# Tracing an antibody Fv against a Vibrionaceae DUF3088 protein

The starting design is an antibody Fv set against a DUF3088 domain-containing protein from Vibrionaceae, with nearly all the contact made by VH. All structures and binding effects here come from computation, and none has been measured.

Target: MKPILFVLKMPFQDEGESWICSHCALIEGAIQVNQSWEDHIDIRRIDFPKPRREVVELIGEDKQWLPVLILEDNVTLTDPIEIINYLASTFGGAKVHP

Starting Fv: VH: QVQLVQSGAEVKKPGSSVKVSCKASGGIIMFYDISWVRQAPGQGLEWMGWIDGYDGKTNYAQKFQGRVIITADESSNTAYMELNSLKSEDTAVYYCAKIQHVVTIGKPPTPILYFDIWGQGTMVTVSS VL: DIVLTQTPLSLPVSLGDQASISCRSSQSLLNDNGDTGLHWYLQKPGQSPKLLIYKVSNRASGVPDRFSGSGSGTDFTLKISRVEAEDLGVYFCSQVDDGKSFTFGAGTKLELK

Computed backbone of the complex, before any changes:
Amino acid sequence: MKPILFVLKMPFQDEGESWICSHCALIEGAIQVNQSWEDHIDIRRIDFPKPRREVVELIGEDKQWLPVLILEDNVTLTDPIEIINYLASTFGGAKVHP
Amino acid sequence: QVQLVQSGAEVKKPGSSVKVSCKASGGIIMFYDISWVRQAPGQGLEWMGWIDGYDGKTNYAQKFQGRVIITADESSNTAYMELNSLKSEDTAVYYCAKIQHVVTIGKPPTPILYFDIWGQGTMVTVSS
Amino acid sequence: DIVLTQTPLSLPVSLGDQASISCRSSQSLLNDNGDTGLHWYLQKPGQSPKLLIYKVSNRASGVPDRFSGSGSGTDFTLKISRVEAEDLGVYFCSQVDDGKSFTFGAGTKLELK
């Protein structure tokens, strides 16, 4: 069973303006640098408005902010630095530079 | 690896307040749920409350409701616990700890929660 | 309120012994999803607690396989197959209720005879 990565679909509209999520953008950049990760993870890009039903079904209504990586043992990671470093150590590739 | 680094030991008089800090290193506090747990000398662990770093929502143990204030500050990457109206019985080591979530399959989903990373502890001594 | 009762409160051992620590809850810890949120922490002398076992039987990263957890419902056990000097300290069981309040057992001190 592949890990599941939730990130915001970008760009998104909020109050008449177009936005990106900086932390989701960091993860998308890491995926672009480490393209082999796409074969190992289930990447789900979620629309900005709540409720985020795919997220709620797995994590509950109280925790809808992204990004989130759900590991094969169902442990969750929410810090984008931890997410990238986990993916790099598990599937190979570049880590976040300190 | 994420670490939680706490402020130094404090000596306080009864009736005063203490504010203990818990800074995240190698990680970002707004992505964590942070719990506070204390341990009186020679005693066990006592949960005080927790905060969601992202939205600031708190949950306090009933014993501490009205005396404890837990906050988080994104710009300093630090969580805080303030305990007011100190008594000698509040003499303890105060720990911050990161709550880890494990997803459960079911309806409604109810995650399993535990503390995966603990700060080094802050001794607070309340004496005349 | 859920009460966790640990026995024994003190467990003197010789190095190499098998050790067994019990944690009993006042109510079943089995949730509606079939999961059980019973966790074990080890606090070595002069240190903060560290996660040892989560969700009854899952070892935390870096925890040797001589540690094992088991149990269901109200009765849980932590076993150490061959005690080493680094295993000495206080073991706490813990759980979280539906109101997201955490509780701990009183602790079991593993110490040399």

Numbering runs sequentially along each chain. Binder residues are labelled VH or VL, and unlabelled residues belong to the target.

CDR-H1 lies over T78, D79 and the helix beginning at P80, with framework residue VH V2 against E82. VH D33 and VH D52 form salt bridges with K63, while VH Y54 and VH D55 rest on W65 in the same loop. In CDR-H3, VH H101 and VH V103 pair backbone to backbone with the strand residues T76 and N74, and VH P109 covers L58 to G60. VL Y54 hydrogen-bonds to D73, and VL K100 pairs with D62.

Each variant is built on the incumbent, the best design so far, and compared with it.

## VH Y54H

In the model, VH Y54H appears to boost binding. This CDR-H2 position leans on W65 with either side chain. Histidine offers a smaller, more polar ring that may sit more comfortably against the indole, though the unchanged contact does not explain the gain. The replacement is carried forward.

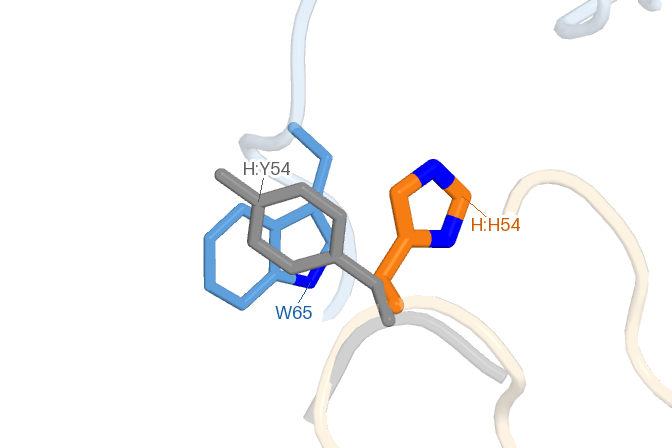
VH Y54H beside W65, with the old side chain in gray, the new one in orange and the target in blue. The close-ups each come from a single predicted structure, whose polar contacts are dashed; a bond that most other predictions lack is treated as absent in the text.

## VH F31M

VH F31M, when placed in the incumbent, shifts predicted binding favorably. Methionine keeps the phenylalanine's packing on H23, T78, D79 and P80, along with the backbone hydrogen bond to T78. Nearby, VH I28 gains contact with P80. A flexible hydrophobic chain may let CDR-H1 settle more closely than a rigid ring does. VH M31 stays.

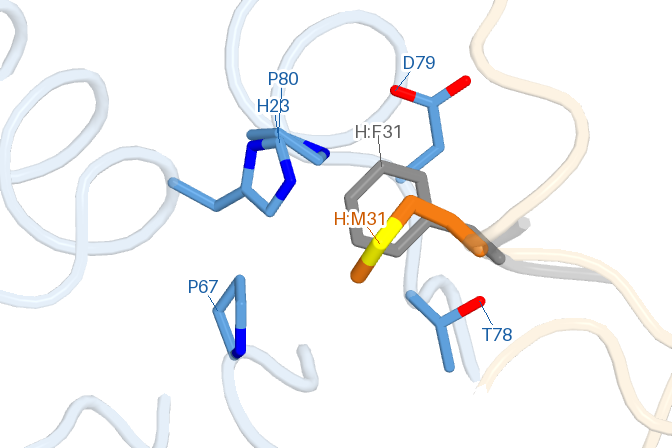
VH F31M with H23, P67, T78, D79 and P80.

## VH I28Q/Y32A

The short version for VH I28Q/Y32A: binding is predicted to be much worse. Glutamine retains the backbone hydrogen bond to D79 but loses the isoleucine's packing on D79, P80 and I81. Alanine gives up both the tyrosine's hydrogen bond and its packing on D79. Either loss could matter, and the pair cannot separate them. The incumbent stands.

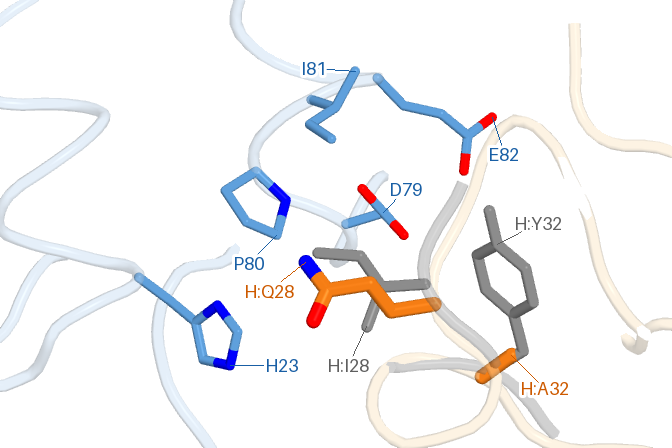
VH I28Q/Y32A with H23, D79, P80, I81 and E82.

## VH H101R

Where VH H101R is made, modelled affinity is roughly preserved. The hydrogen bonds to T76 survive, as expected for bonds made by the main chain. Arginine adds packing against K63 but also brings a positive charge close to that lysine, and the two effects may cancel. The variant is not adopted.

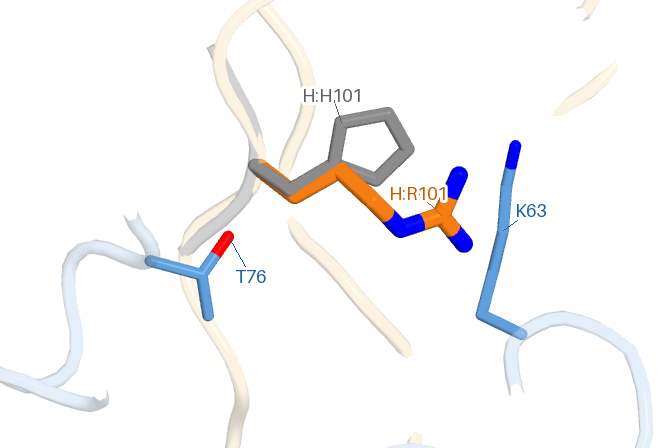
VH H101R with K63 and T76.

## VH H54Y

The VH H54Y replacement reduces predicted affinity. It restores the starting tyrosine, which again rests on W65 just as histidine does. The preference for histidine therefore holds with VH M31 present, although the contacts still offer no reason. VH H54 remains.

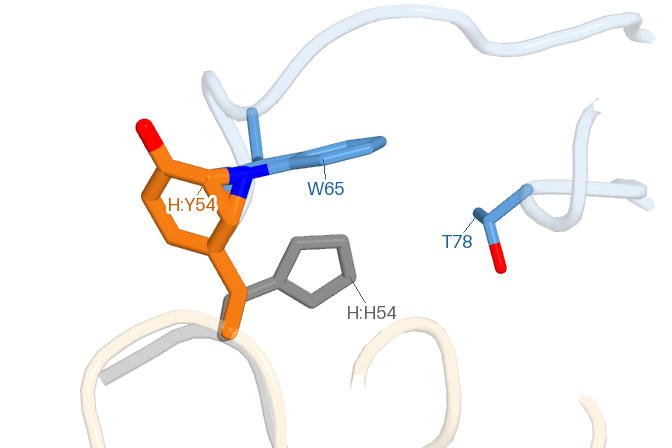
VH H54Y with W65 and T78.

## VH P109M

By the calculation, VH P109M appears to be neutral. Proline lies against L58, I59 and G60 at the end of a helix, whereas methionine only grazes G60. Losing that packing at no evident cost suggests that this part of CDR-H3 contributes modestly. The incumbent keeps its proline.

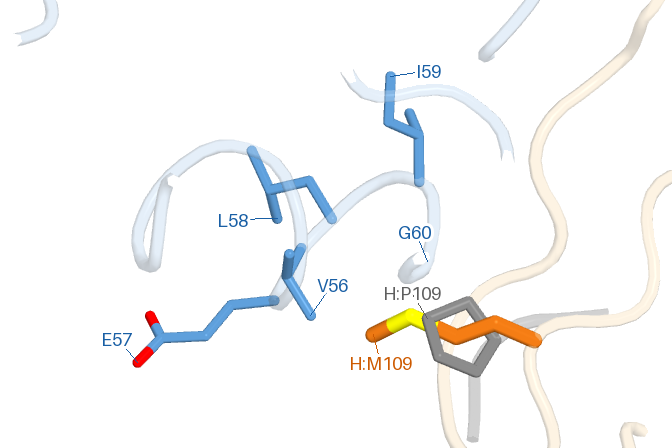
VH P109M with the stretch from V56 to G60.

## VH D52N

VH D52N, introduced into the incumbent, shifts computed binding unfavorably. The CDR-H2 aspartate forms a salt bridge with K63, and asparagine makes only marginal contact with it. Since the two side chains are nearly the same shape, the missing negative charge is the likely cause. The aspartate is retained.

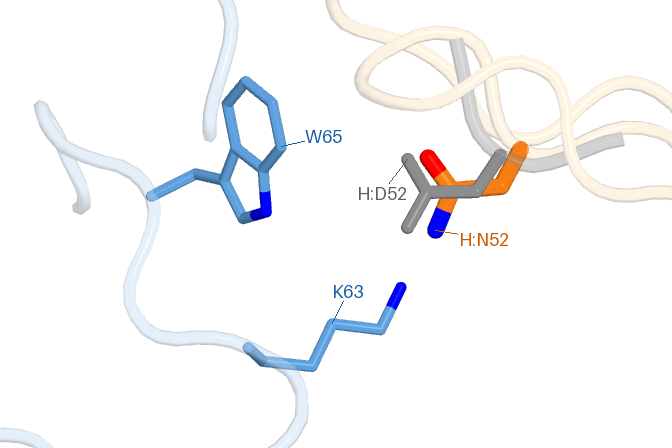
VH D52N with K63 and W65.

## VH D33T

For VH D33T, the prediction is worse binding. This removes the CDR-H1 salt bridge to K63, leaving a threonine that scarcely reaches the lysine. VH D52 picks up packing on W65, evidently too little to compensate. K63 seems to be best served by both carboxylates together, and the variant is dropped.

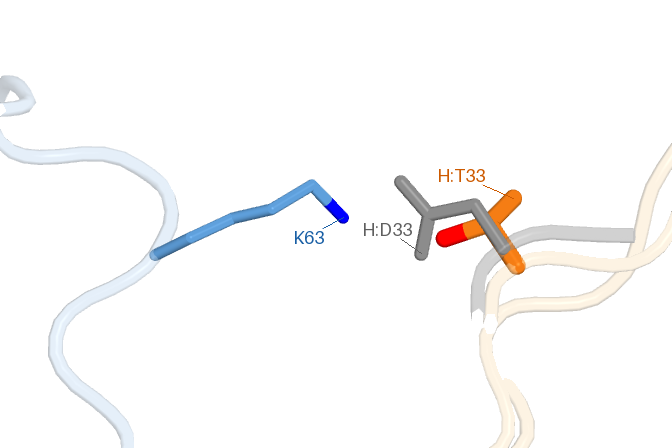
VH D33T with K63.

## VH K98V

With VH K98V, predicted affinity falls sharply. The lysine, at the base of CDR-H3, has only a glancing contact with E82. The valine variant yields no reliable bound arrangement, so its contacts cannot be read. Lysine may support the loop's conformation or complement the acidic surface around E82, but both ideas are conjecture. VH K98 stays.

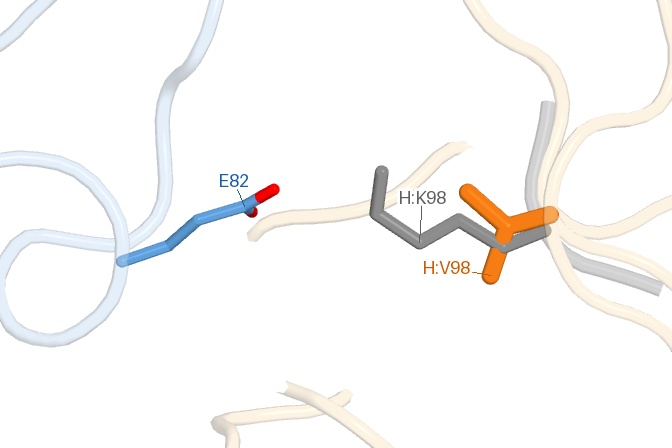
VH K98V with E82.

## VH G26Y/G27S

The VH G26Y/G27S pair greatly reduces modelled affinity. These CDR-H1 glycines only brush I81 and D79, respectively, and the new side chains add no firm contact. Elsewhere, VH Y32 gains a hydrogen bond to E82 while VH V2 loses its packing there. Glycine allows tight approaches and backbone angles that other residues disfavor, so one or both replacements may distort the loop. Neither is kept.

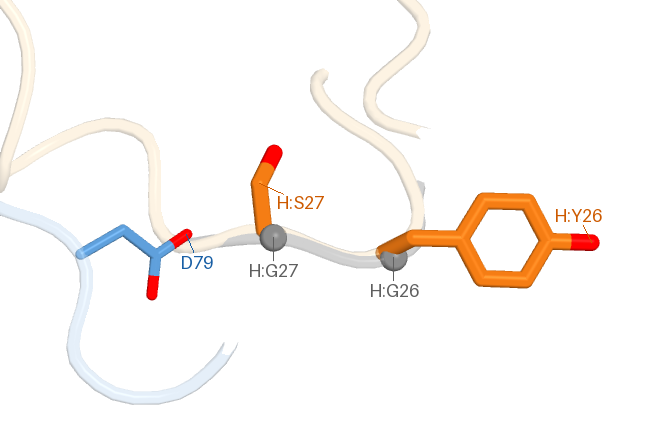
VH G26Y/G27S with D79.

## VH I105K

According to the model, VH I105K appears to improve binding. Neither residue at this CDR-H3 position touches the target consistently, so direct contacts do not account for it. Long-range attraction to acidic target residues is one possibility, and a change in the loop's preferred shape is another. The variant becomes the incumbent.

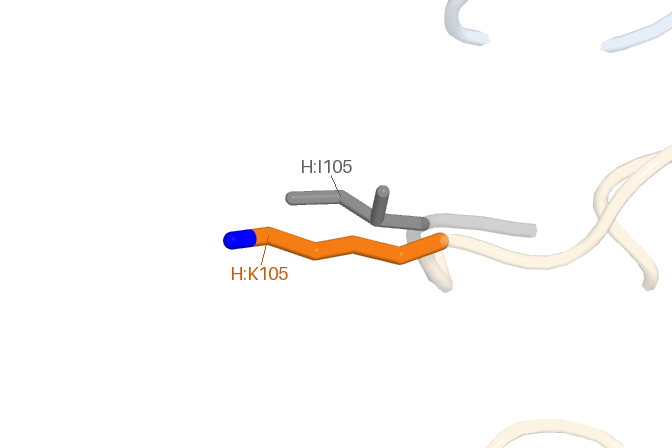
VH I105K, with no target residue near enough to be drawn.

## VH P109V / VL Y54K

VH P109V / VL Y54K, when added to the incumbent, leaves predicted binding about where it was. In this background proline contacts I59 and G60, and valine extends that to L58. The VL framework tyrosine is by now only skimming D73, and lysine skims D73 and V75 without forming a salt bridge. Both sites look tolerant, though opposing effects could be hidden. The incumbent is unchanged.

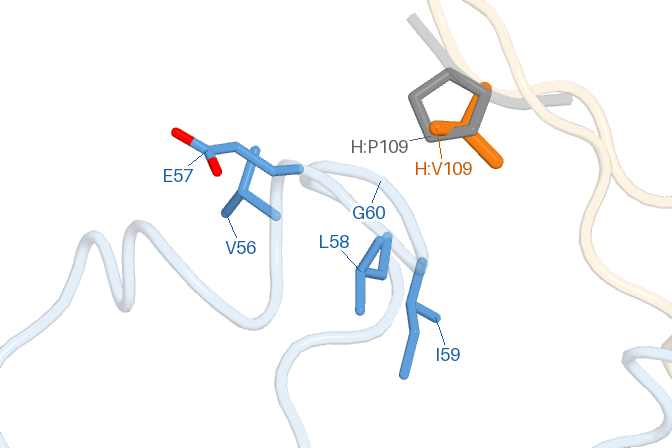
VH P109V with V56, E57, L58, I59 and G60.

## VH I28V/D55G

In brief for VH I28V/D55G: much worse binding is expected. Valine, a carbon shorter than isoleucine, keeps the backbone hydrogen bond to D79 and the packing on D79 and I81, but no longer reaches P80. Glycine removes the CDR-H2 aspartate's contact with W65. Two separate patches are thinned at once, so the loss cannot be assigned to either. The pair is set aside.

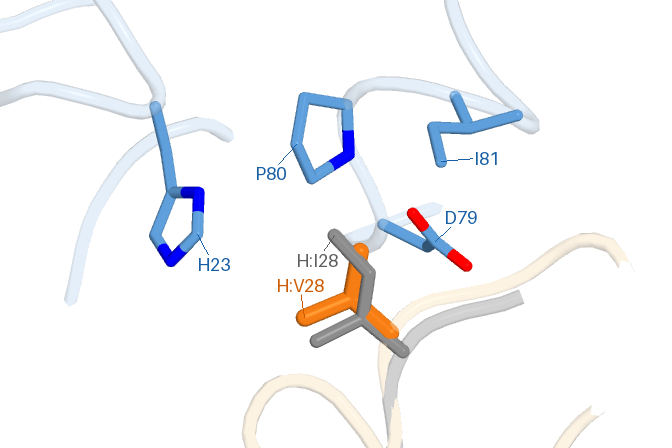
VH I28V with H23, D79, P80 and I81.

## VH H101R/P111S

Where VH H101R/P111S is made, computed affinity climbs. Arginine again holds the backbone bonds to T76 and lies against K63 despite the like charge. Serine lightly touches I59, where proline had no lasting contact, and may give CDR-H3 more freedom to adjust. VH H101R alone was neutral, which hints at a role for the serine, but that comparison predates VH K105 and the serine is never tested alone. Both replacements are carried forward.

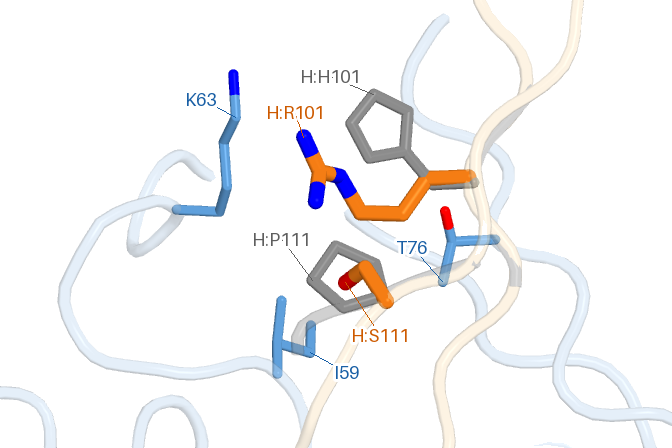
VH H101R/P111S with I59, K63 and T76.

## VH D33V

The VH D33V replacement lowers predicted affinity by a wide margin. The salt bridge to K63 disappears, and valine finds no stable target contact. VH R101 is also no longer close to K63, yet relief of that like-charge pairing does not rescue the variant. Together with the threonine result, this points to a need for negative charge here. VH D33 is retained.

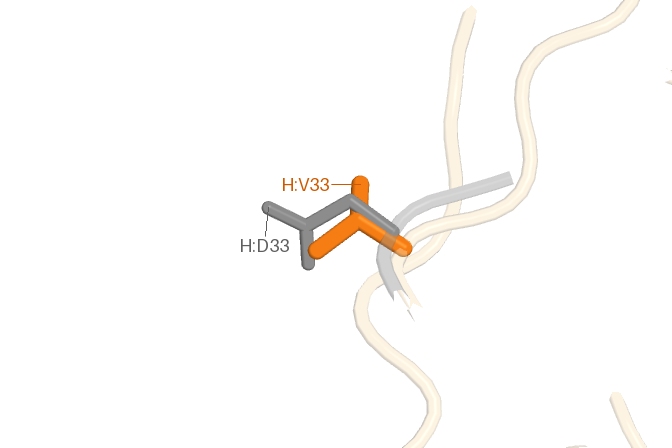
VH D33V, with the old binder laid onto the new pose and no target residue near enough to be drawn.

## VH G27D

In the computed complex, VH G27D appears to compromise binding severely. Where glycine just grazed D79, aspartate hydrogen-bonds to H23, and the pose shifts. VH I28 loses its backbone hydrogen bond to D79 and its packing on P80 and I81. A new side chain, particularly an acidic one near D79, probably dislodges CDR-H1. The glycine stays.

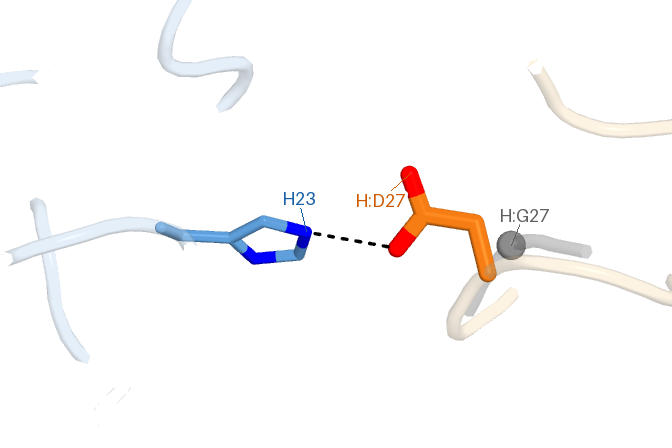
VH G27D with H23, with the old binder laid onto the new pose.

## The final design

The best design overall carries VH F31M/Y54H/H101R/I105K/P111S, with the VL sequence unchanged. It is predicted to bind far better than the start, and its interface is modelled with confidence.

Final Fv: VH: QVQLVQSGAEVKKPGSSVKVSCKASGGIIMMYDISWVRQAPGQGLEWMGWIDGHDGKTNYAQKFQGRVIITADESSNTAYMELNSLKSEDTAVYYCAKIQRVVTKGKPPTSILYFDIWGQGTMVTVSS VL: DIVLTQTPLSLPVSLGDQASISCRSSQSLLNDNGDTGLHWYLQKPGQSPKLLIYKVSNRASGVPDRFSGSGSGTDFTLKISRVEAEDLGVYFCSQVDDGKSFTFGAGTKLELK

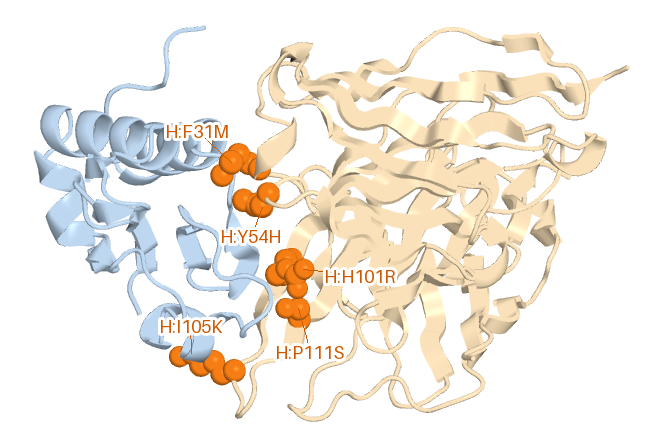
The final complex, with the target in pale blue, the binder in pale orange and the side chains that differ from the start as orange spheres.

## What this target wants

The predictions favor a close CDR-H1 fit over H23 and T78 to I81. That means a flexible hydrophobe at VH 31, where methionine outperforms phenylalanine. It probably also means isoleucine at VH 28 and a hydrogen-bonding tyrosine at VH 32, although these were changed only in pairs.

At K63, the predictions favor aspartates at both VH 33 and VH 52. Against W65, they prefer histidine to tyrosine at VH 54, with VH D55 alongside. The N74 to T76 strand is held by main-chain pairing from VH 101 and VH 103, which persists with histidine or arginine at VH 101.

Further along CDR-H3, lysine is favored at VH 105 without a steady contact, and serine at VH 111 is favored in combination with VH R101. VH 109 tolerates proline, methionine or valine, and the VL contacts fade from the final interface.

The changes to avoid, on these predictions, are neutralizing either partner of K63, trimming the packing around D79 and P80, swapping VH K98 for valine, and adding side chains to the VH G26/G27 pair. Those last three residues hardly touch the target, a reminder that a light contact does not make a position safe to replace.